Nanobody recognition of a Methylomonas GGDEF domain

The site on this GGDEF domain-containing protein from Methylomonas posed a mixed chemical problem. Helices bearing aliphatic and aromatic side chains lay beside a loop rich in arginine and lysine, so a binder had to cover nonpolar surface while accommodating positive charge. The structures were models, and every effect on binding described here was computed from them rather than measured.

The target sequence was MDIDRFKRINDSYGHIIGDNVIKFVASLMCQFAFPHHHVARYGGEELAIIMPDTTLEEAREICENIRAAMEKSHLRRKANNEVIGIVTISIGIARLQCGENVENFIIRADKALYQAKENGRNRVVC

The starting nanobody, numbered sequentially along its chain, was EVQLAESGGGLVEPGGSLRLSCAASGRTFSIEFMGWGRQAPGKQRELVATISRDGSPIYVDSVKGRFTISRDNAKNTVYLQMNSLKPEDTAVYYCNALNAELYDINNNSWGQGTQVTVSS

Modelled complex:
Amino acid sequence: MDIDRFKRINDSYGHIIGDNVIKFVASLMCQFAFPHHHVARYGGEELAIIMPDTTLEEAREICENIRAAMEKSHLRRKANNEVIGIVTISIGIARLQCGENVENFIIRADKALYQAKENGRNRVVC
Amino acid sequence: EVQLAESGGGLVEPGGSLRLSCAASGRTFSIEFMGWGRQAPGKQRELVATISRDGSPIYVDSVKGRFTISRDNAKNTVYLQMNSLKPEDTAVYYCNALNAELYDINNNSWGQGTQVTVSS
Repeated sequence: MDIDRFKRINDSYGHIIGDNVIKFVASLMCQFAFPHHHVARYGGEELAIIMPDTTLEEAREICENIRAAMEKSHLRRKANNEVIGIVTISIGIARLQCGENVENFIIRADKALYQAKENGRNRVVC
Repeated sequence: EVQLAESGGGLVEPGGSLRLSCAASGRTFSIEFMGWGRQAPGKQRELVATISRDGSPIYVDSVKGRFTISRDNAKNTVYLQMNSLKPEDTAVYYCNALNAELYDINNNSWGQGTQVTVSS
């Protein structure tokens, strides 16, 4: 998953606020993920959940709940209680296929993520 | 800087009901989600239900249809109505508040827990 328009957040509010937005998203993912799932930062603004023993329908529901929760969050700056606007995330999902290597698995997830962004962001694509 | 006080735990028979309450105090203006996690013996704490500021609830599958979460924003209080309780629901139930205050890096607050035991 990827934080929508993250560069605008850094440009408008600085990297400290941007880093804390990432931490909030990670906290949200950890709340909705099962204990045996693994939440990790994949890149600067990209986050991943590895979901062992999870069906595609279960993964879609979890990711949609995370997306919806993020859309409904009003992120605030402490100093003046200023809401920094609505921050959304785009999510791509892939399920490991029998005999599929890790590289192709990640490529399918990245392709789904790219499609979520192309279709207008703030969505889950499988 | 958010303090959470849980109440309402106890011992019930299978099929019984309990209602948990949790009041938040301190810096409550930035709380976006209030909810409940639980920790069974020998397991990690897991989310049970959470409710957004606007009243939209989210439940894990194992409690859907049996548990109802609600929230009173004026009192900064979240409630969990637990019906049709099963022995598998036995755990310490922790209140949770998820802050959306970006200046402070501590986004999650957890209470001290209240024991719920479902036993014949």

Every mutation was in the nanobody, and each variant was compared with the baseline, the best design up to that point.

The variant carrying E32S, L98I and A100V was predicted to bind worse. In the baseline, E32 in CDR1 hydrogen-bonded to the backbone of target H74, while in CDR3, L98 lay against target F24 and L28, and A100 against F24 and L75. Serine may have been too short, or valine too bulky, but the variant could not be placed reliably on the target.

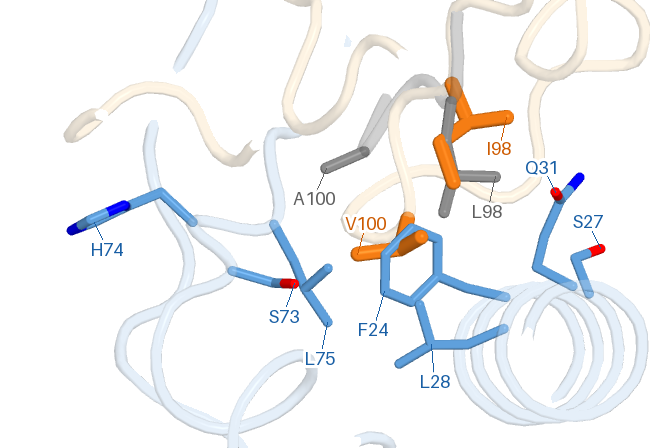
L98I and A100V are overlaid on the baseline pose near target F24, L28 and L75, with old side chains gray, new ones orange and target residues blue. The close-ups each come from a single predicted structure, whose polar contacts are dashed; the discussion ignores those that don't recur across predictions.

Predicted affinity was far lower with R27I, N96E and L102Y. Binder R27 had no consistent contact and N96 only grazed target Q31. L102 in CDR3, however, nestled among target I17, V21, L75 and I84, and its backbone hydrogen-bonded to N20 and R76. No dependable pose emerged, but crowding of this nonpolar pocket by tyrosine was a plausible cause.

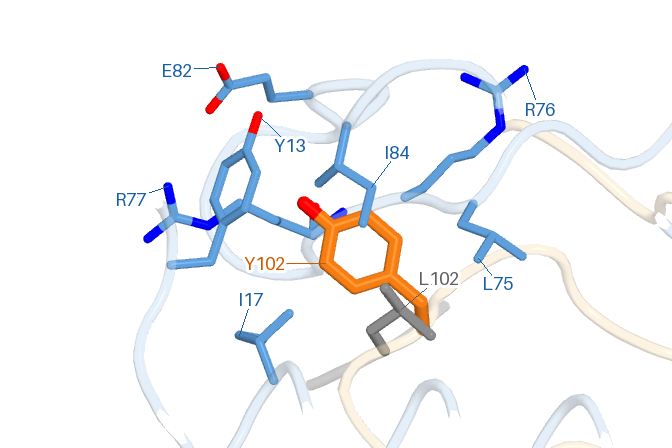
L102Y is overlaid on the baseline pose near target I17, L75 and I84.

Together, F29Y, F33Y, L98Y and Y103K had a negative predicted effect. The original residues touched target N81, A69, the F24/L28 pair and K78, respectively. The binding mode became uncertain, though a bulky ring at 98 or a lysine beside the basic loop could each have been unfavorable.

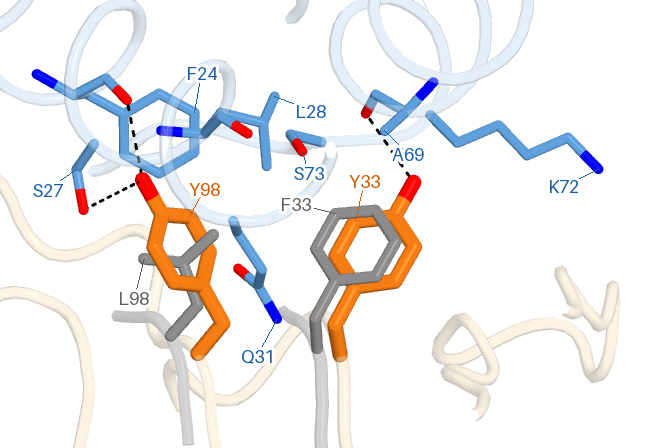
L98Y and F33Y are shown with target F24, L28 and A69.

L98I, I105S and N108L left predicted affinity about the same. Isoleucine kept the contacts with target F24 and L28 and added Q31, while positions 105 and 108 remained peripheral. Binder E32 lost its hydrogen bond to target H74. This tolerance suggested that L98I had not been the main liability in the first variant.

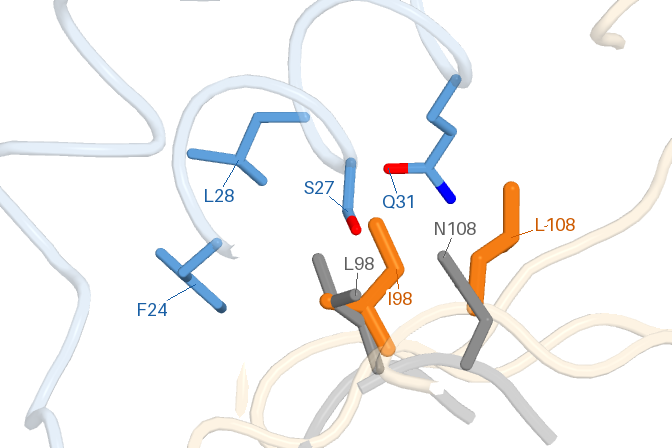
L98I and N108L are shown with target F24, S27, L28 and Q31.

The combination of R53M, L102A and Y103F was expected to reduce affinity, and its placement was unresolved. Removing R53 from CDR2 should have eased repulsion from target R76, and phenylalanine preserved the ring that had met K78. Alanine, leaving the leucine's pocket underfilled, was the likelier cost.

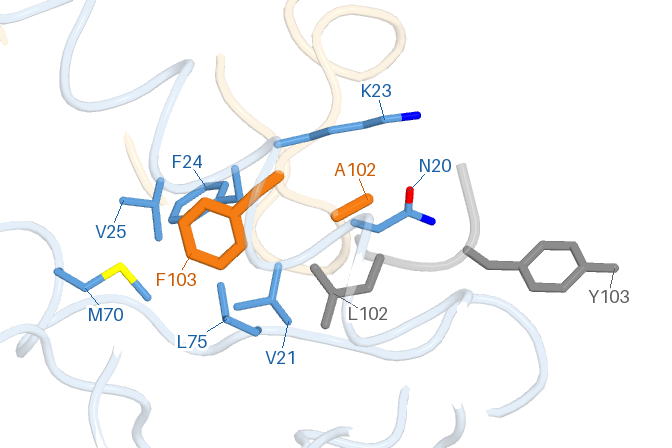
L102A and Y103F are overlaid on the baseline pose near target N20, V21 and L75.

With F29D, I58T, L102I and N107H, the nanobody was predicted to bind worse. Binder F29 had touched target N81, I58 in CDR2 had covered F32 and N65, and N107 had only brushed the helix around F24. Lost nonpolar surface or altered branching at 102 might have mattered, but no reliable pose was available to distinguish them.

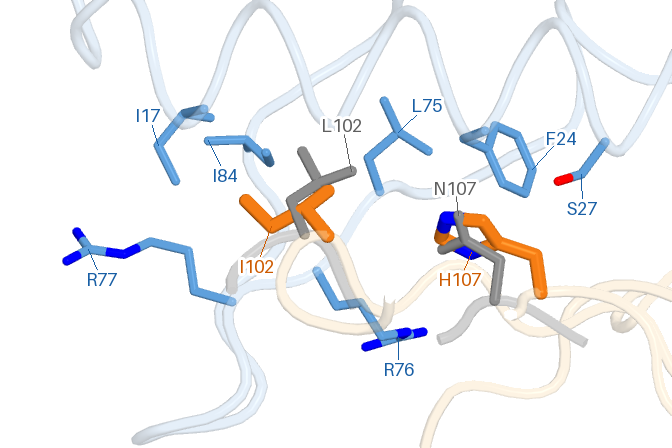
L102I and N107H are shown with target I17, F24, L75 and I84.

Predicted affinity was also lower for F29V, I58L, A100G and L102V, again without a settled pose. These mutations shrank or reshaped side chains facing target N81, F32, F24 and the pocket around I17. Nonpolar character alone was apparently insufficient.

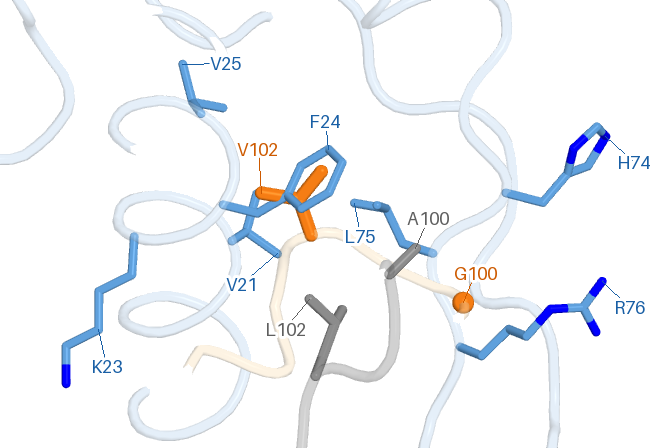
L102V and A100G are overlaid on the baseline pose near target V21, F24 and L75.

The predicted effect of F29S, F33N, A100G and I105T was negative. The CDR1 rings that had met target N81 and A69 became small polar groups, A100 lost its methyl, and the marginal I105 became polar. The modelled placement was unreliable, but the loss with L102 intact suggested that other positions also mattered.

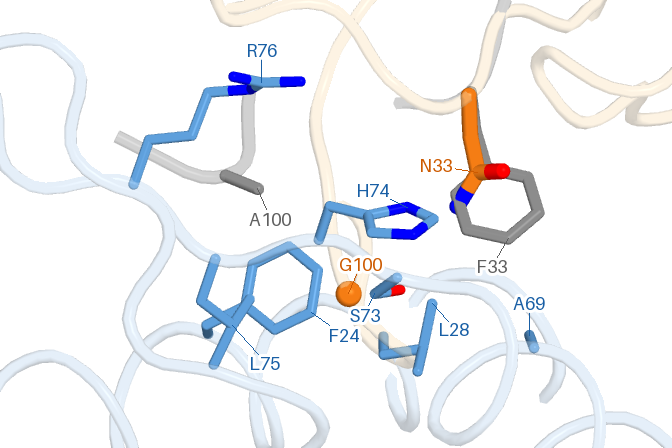
A100G and F33N are overlaid on the baseline pose near target F24, A69 and L75.

A100G alone was predicted to be roughly neutral. Glycine gave up the contacts with target F24 and L75 but kept the backbone hydrogen bond to R76. The methyl group thus seemed dispensable, and its removal was unlikely by itself to explain the two preceding results.

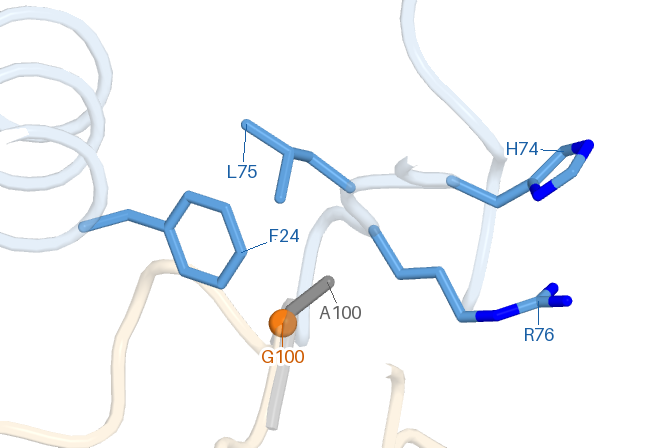
A100G is shown with target F24, H74, L75 and R76.

The variant with S30N, F33I, L98Y and L102P was predicted to bind far worse and had no trustworthy pose. Binder S30 had scarcely reached target R76, whereas F33 and L98 had rested on the target helices. Proline lacks an amide hydrogen and may have disrupted the backbone bonding of position 102 to target N20 and R76.

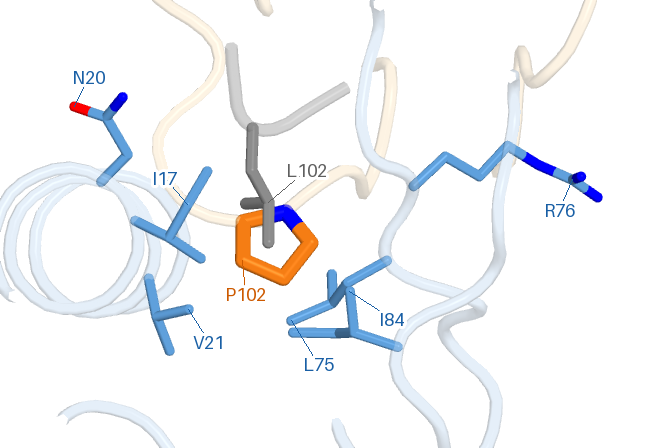
L102P is overlaid on the baseline pose near target I17, N20 and R76.

A100L by itself was expected to reduce affinity. Alanine had fitted against target F24 and L75, whereas the leucine variant could not be positioned with confidence. Since glycine was tolerated, the space probably admitted only small residues, which might also explain the earlier result with valine.

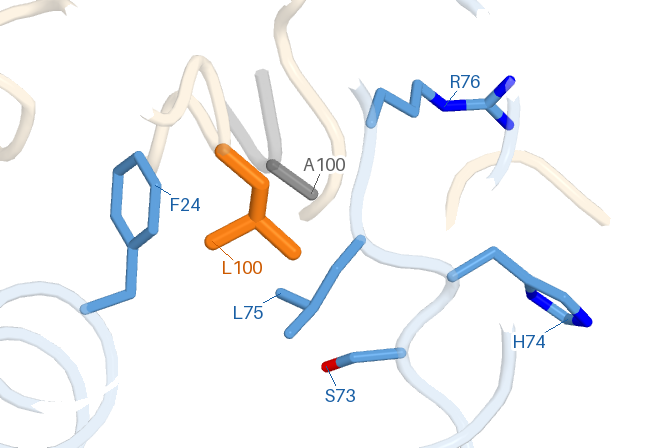
A100L is shown with target F24, L75 and R76.

R27N, T50A, D54N and L102Y gave lower predicted affinity and an uncertain pose. Besides altering the uninvolved R27 and again putting tyrosine at the pocket position, they trimmed T50, which had touched target F32, and removed the charge that D54 had paired with target K72. None of the variants so far was retained.

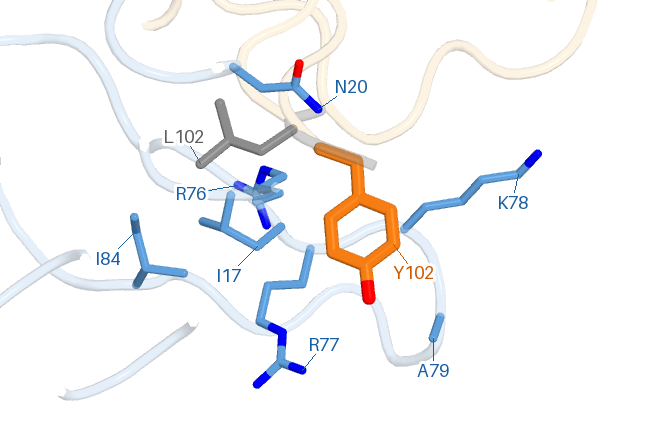
L102Y is overlaid on the baseline pose near target I17, N20, R76 and I84.

The single mutation N107F was predicted to bind better. Where this CDR3 asparagine had only skimmed target K23, F24 and S27, phenylalanine lay against them, probably covering exposed nonpolar surface on the helix. Binder E32 also gained a salt bridge to target R76. This variant became the baseline.

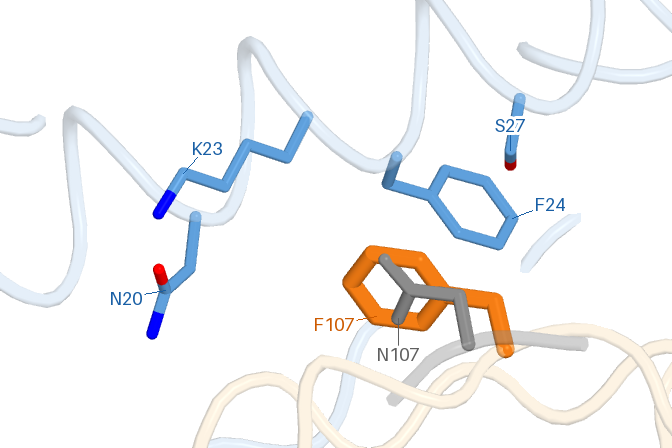
N107F is shown with target K23, F24 and S27.

E101D made little difference to predicted affinity and was not kept. Glutamate had made only glancing contact with target R76, and the shorter aspartate was similarly loose against R76 and K78. Binder Y103 meanwhile lost its contact with K78.

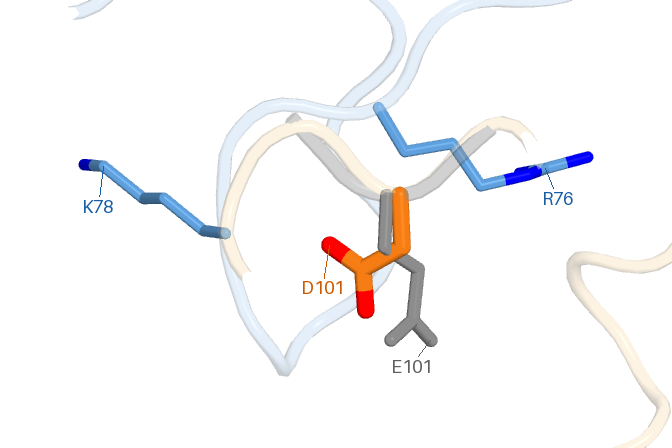
E101D is shown with target R76 and K78.

For F33W, S52N, E101D and Y103D together, the predicted effect was positive. Tryptophan kept the contact with target A69, reached K72 and hydrogen-bonded to S73. N52 in CDR2 bonded to the backbone of K72, which serine had barely approached. Both aspartates bonded to the backbone of target K78, and D103 formed a salt bridge with R77, where tyrosine had simply rested.

Acidic groups plausibly suited this basic loop, although E101D alone had been neutral and no single mutation could be credited. Binder F29 lost contact with target N81, and E32 and D54 lost their salt bridges to R76 and K72. All four mutations were carried forward.

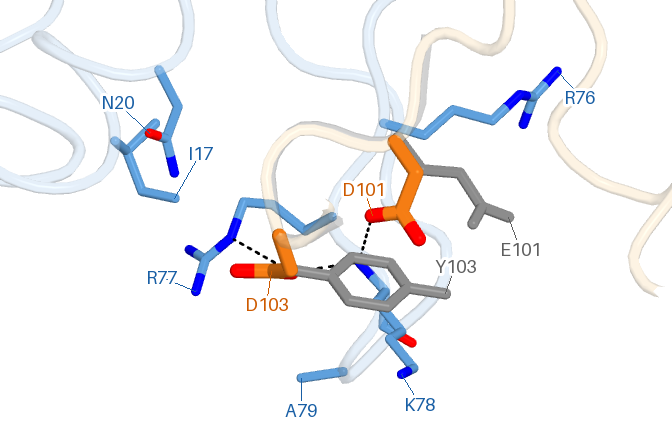
Y103D and E101D are shown with target R76, R77 and K78.

W33F, N99S, F107N and N108L were expected to reduce affinity. Phenylalanine at 33 touched target L28 and A69 but lost K72 and the bond to S73, and asparagine at 107 no longer engaged the helix. Position 99 stayed marginal, and new contacts from L108 to target C30 and Q31 apparently did not compensate. The result agreed with the earlier gain from N107F, and the baseline stood.

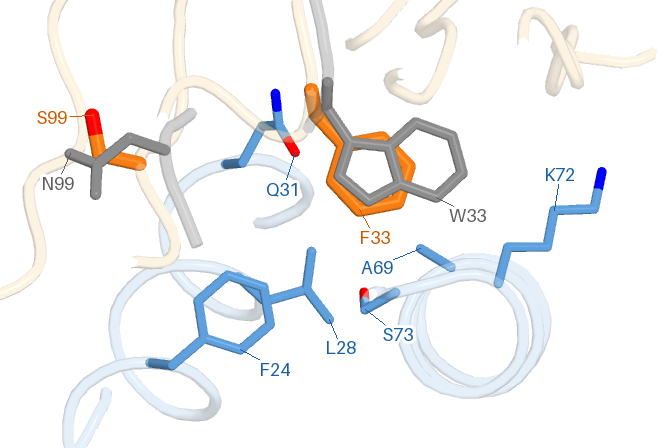
W33F and N99S are shown with target F24, A69, K72 and S73.

Predicted affinity was higher with L98M, I105P and N108E, which were adopted. Leucine at 98 had by then touched only target F24, whereas the flexible methionine extended across F24, S27, L28 and Q31. P105 met target N20, where isoleucine had made no lasting contact, and E108 remained peripheral. Binder L102 gained packing against N20 and lost it against R76. Broader coverage of the helix was a reasonable explanation, although the mutations were not separated.

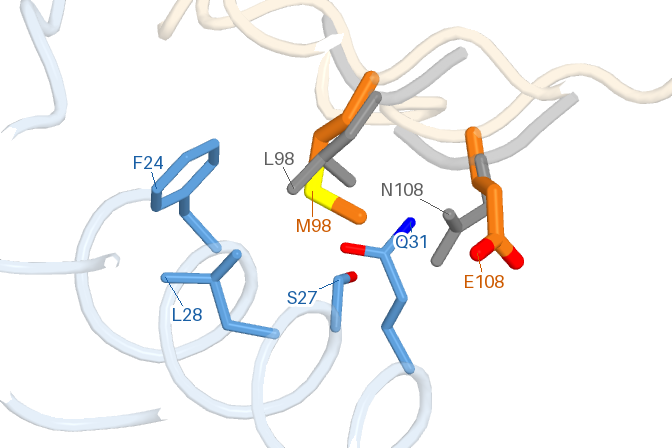
L98M and N108E are shown with target F24, S27, L28 and Q31.

This variant was the best overall and was predicted to bind far better than the starting nanobody, with moderate confidence in its modelled interface. It carried F33W, S52N, L98M, E101D, Y103D, I105P, N107F and N108E.

Its sequence was EVQLAESGGGLVEPGGSLRLSCAASGRTFSIEWMGWGRQAPGKQRELVATINRDGSPIYVDSVKGRFTISRDNAKNTVYLQMNSLKPEDTAVYYCNAMNADLDDPNFESWGQGTQVTVSS

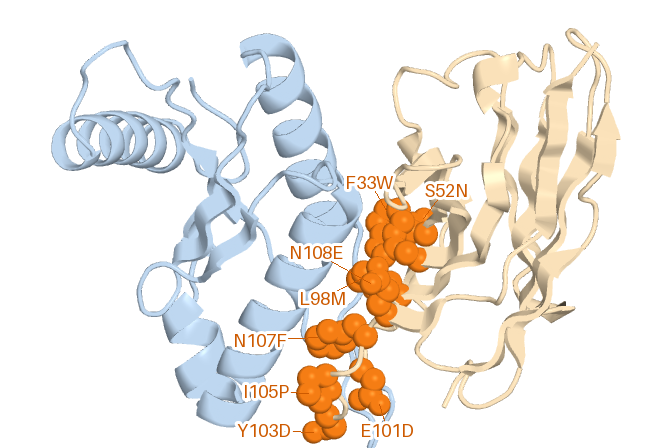
The final complex is shown with the target pale blue, the binder pale orange and the side chains that differ from the start as orange spheres.

The predictions favored a CDR3 with leucine at 102 in the pocket of target I17, V21, L75 and I84, a small residue at 100, and backbone bonds from both to target R76. Every variant replacing L102 fared worse, although each carried other mutations too. Around target F24, phenylalanine at 107 had the clearest individual support, with methionine at 98 alongside it. Aspartates at 101 and 103 facing target R77 and K78, and tryptophan at 33 and asparagine at 52 near target K72 and S73, were favored as a group. The predictions argued against bulk at 100 and, less directly, against reshaping L102, placing tyrosine at 98 or stripping the aromatic rings from CDR1.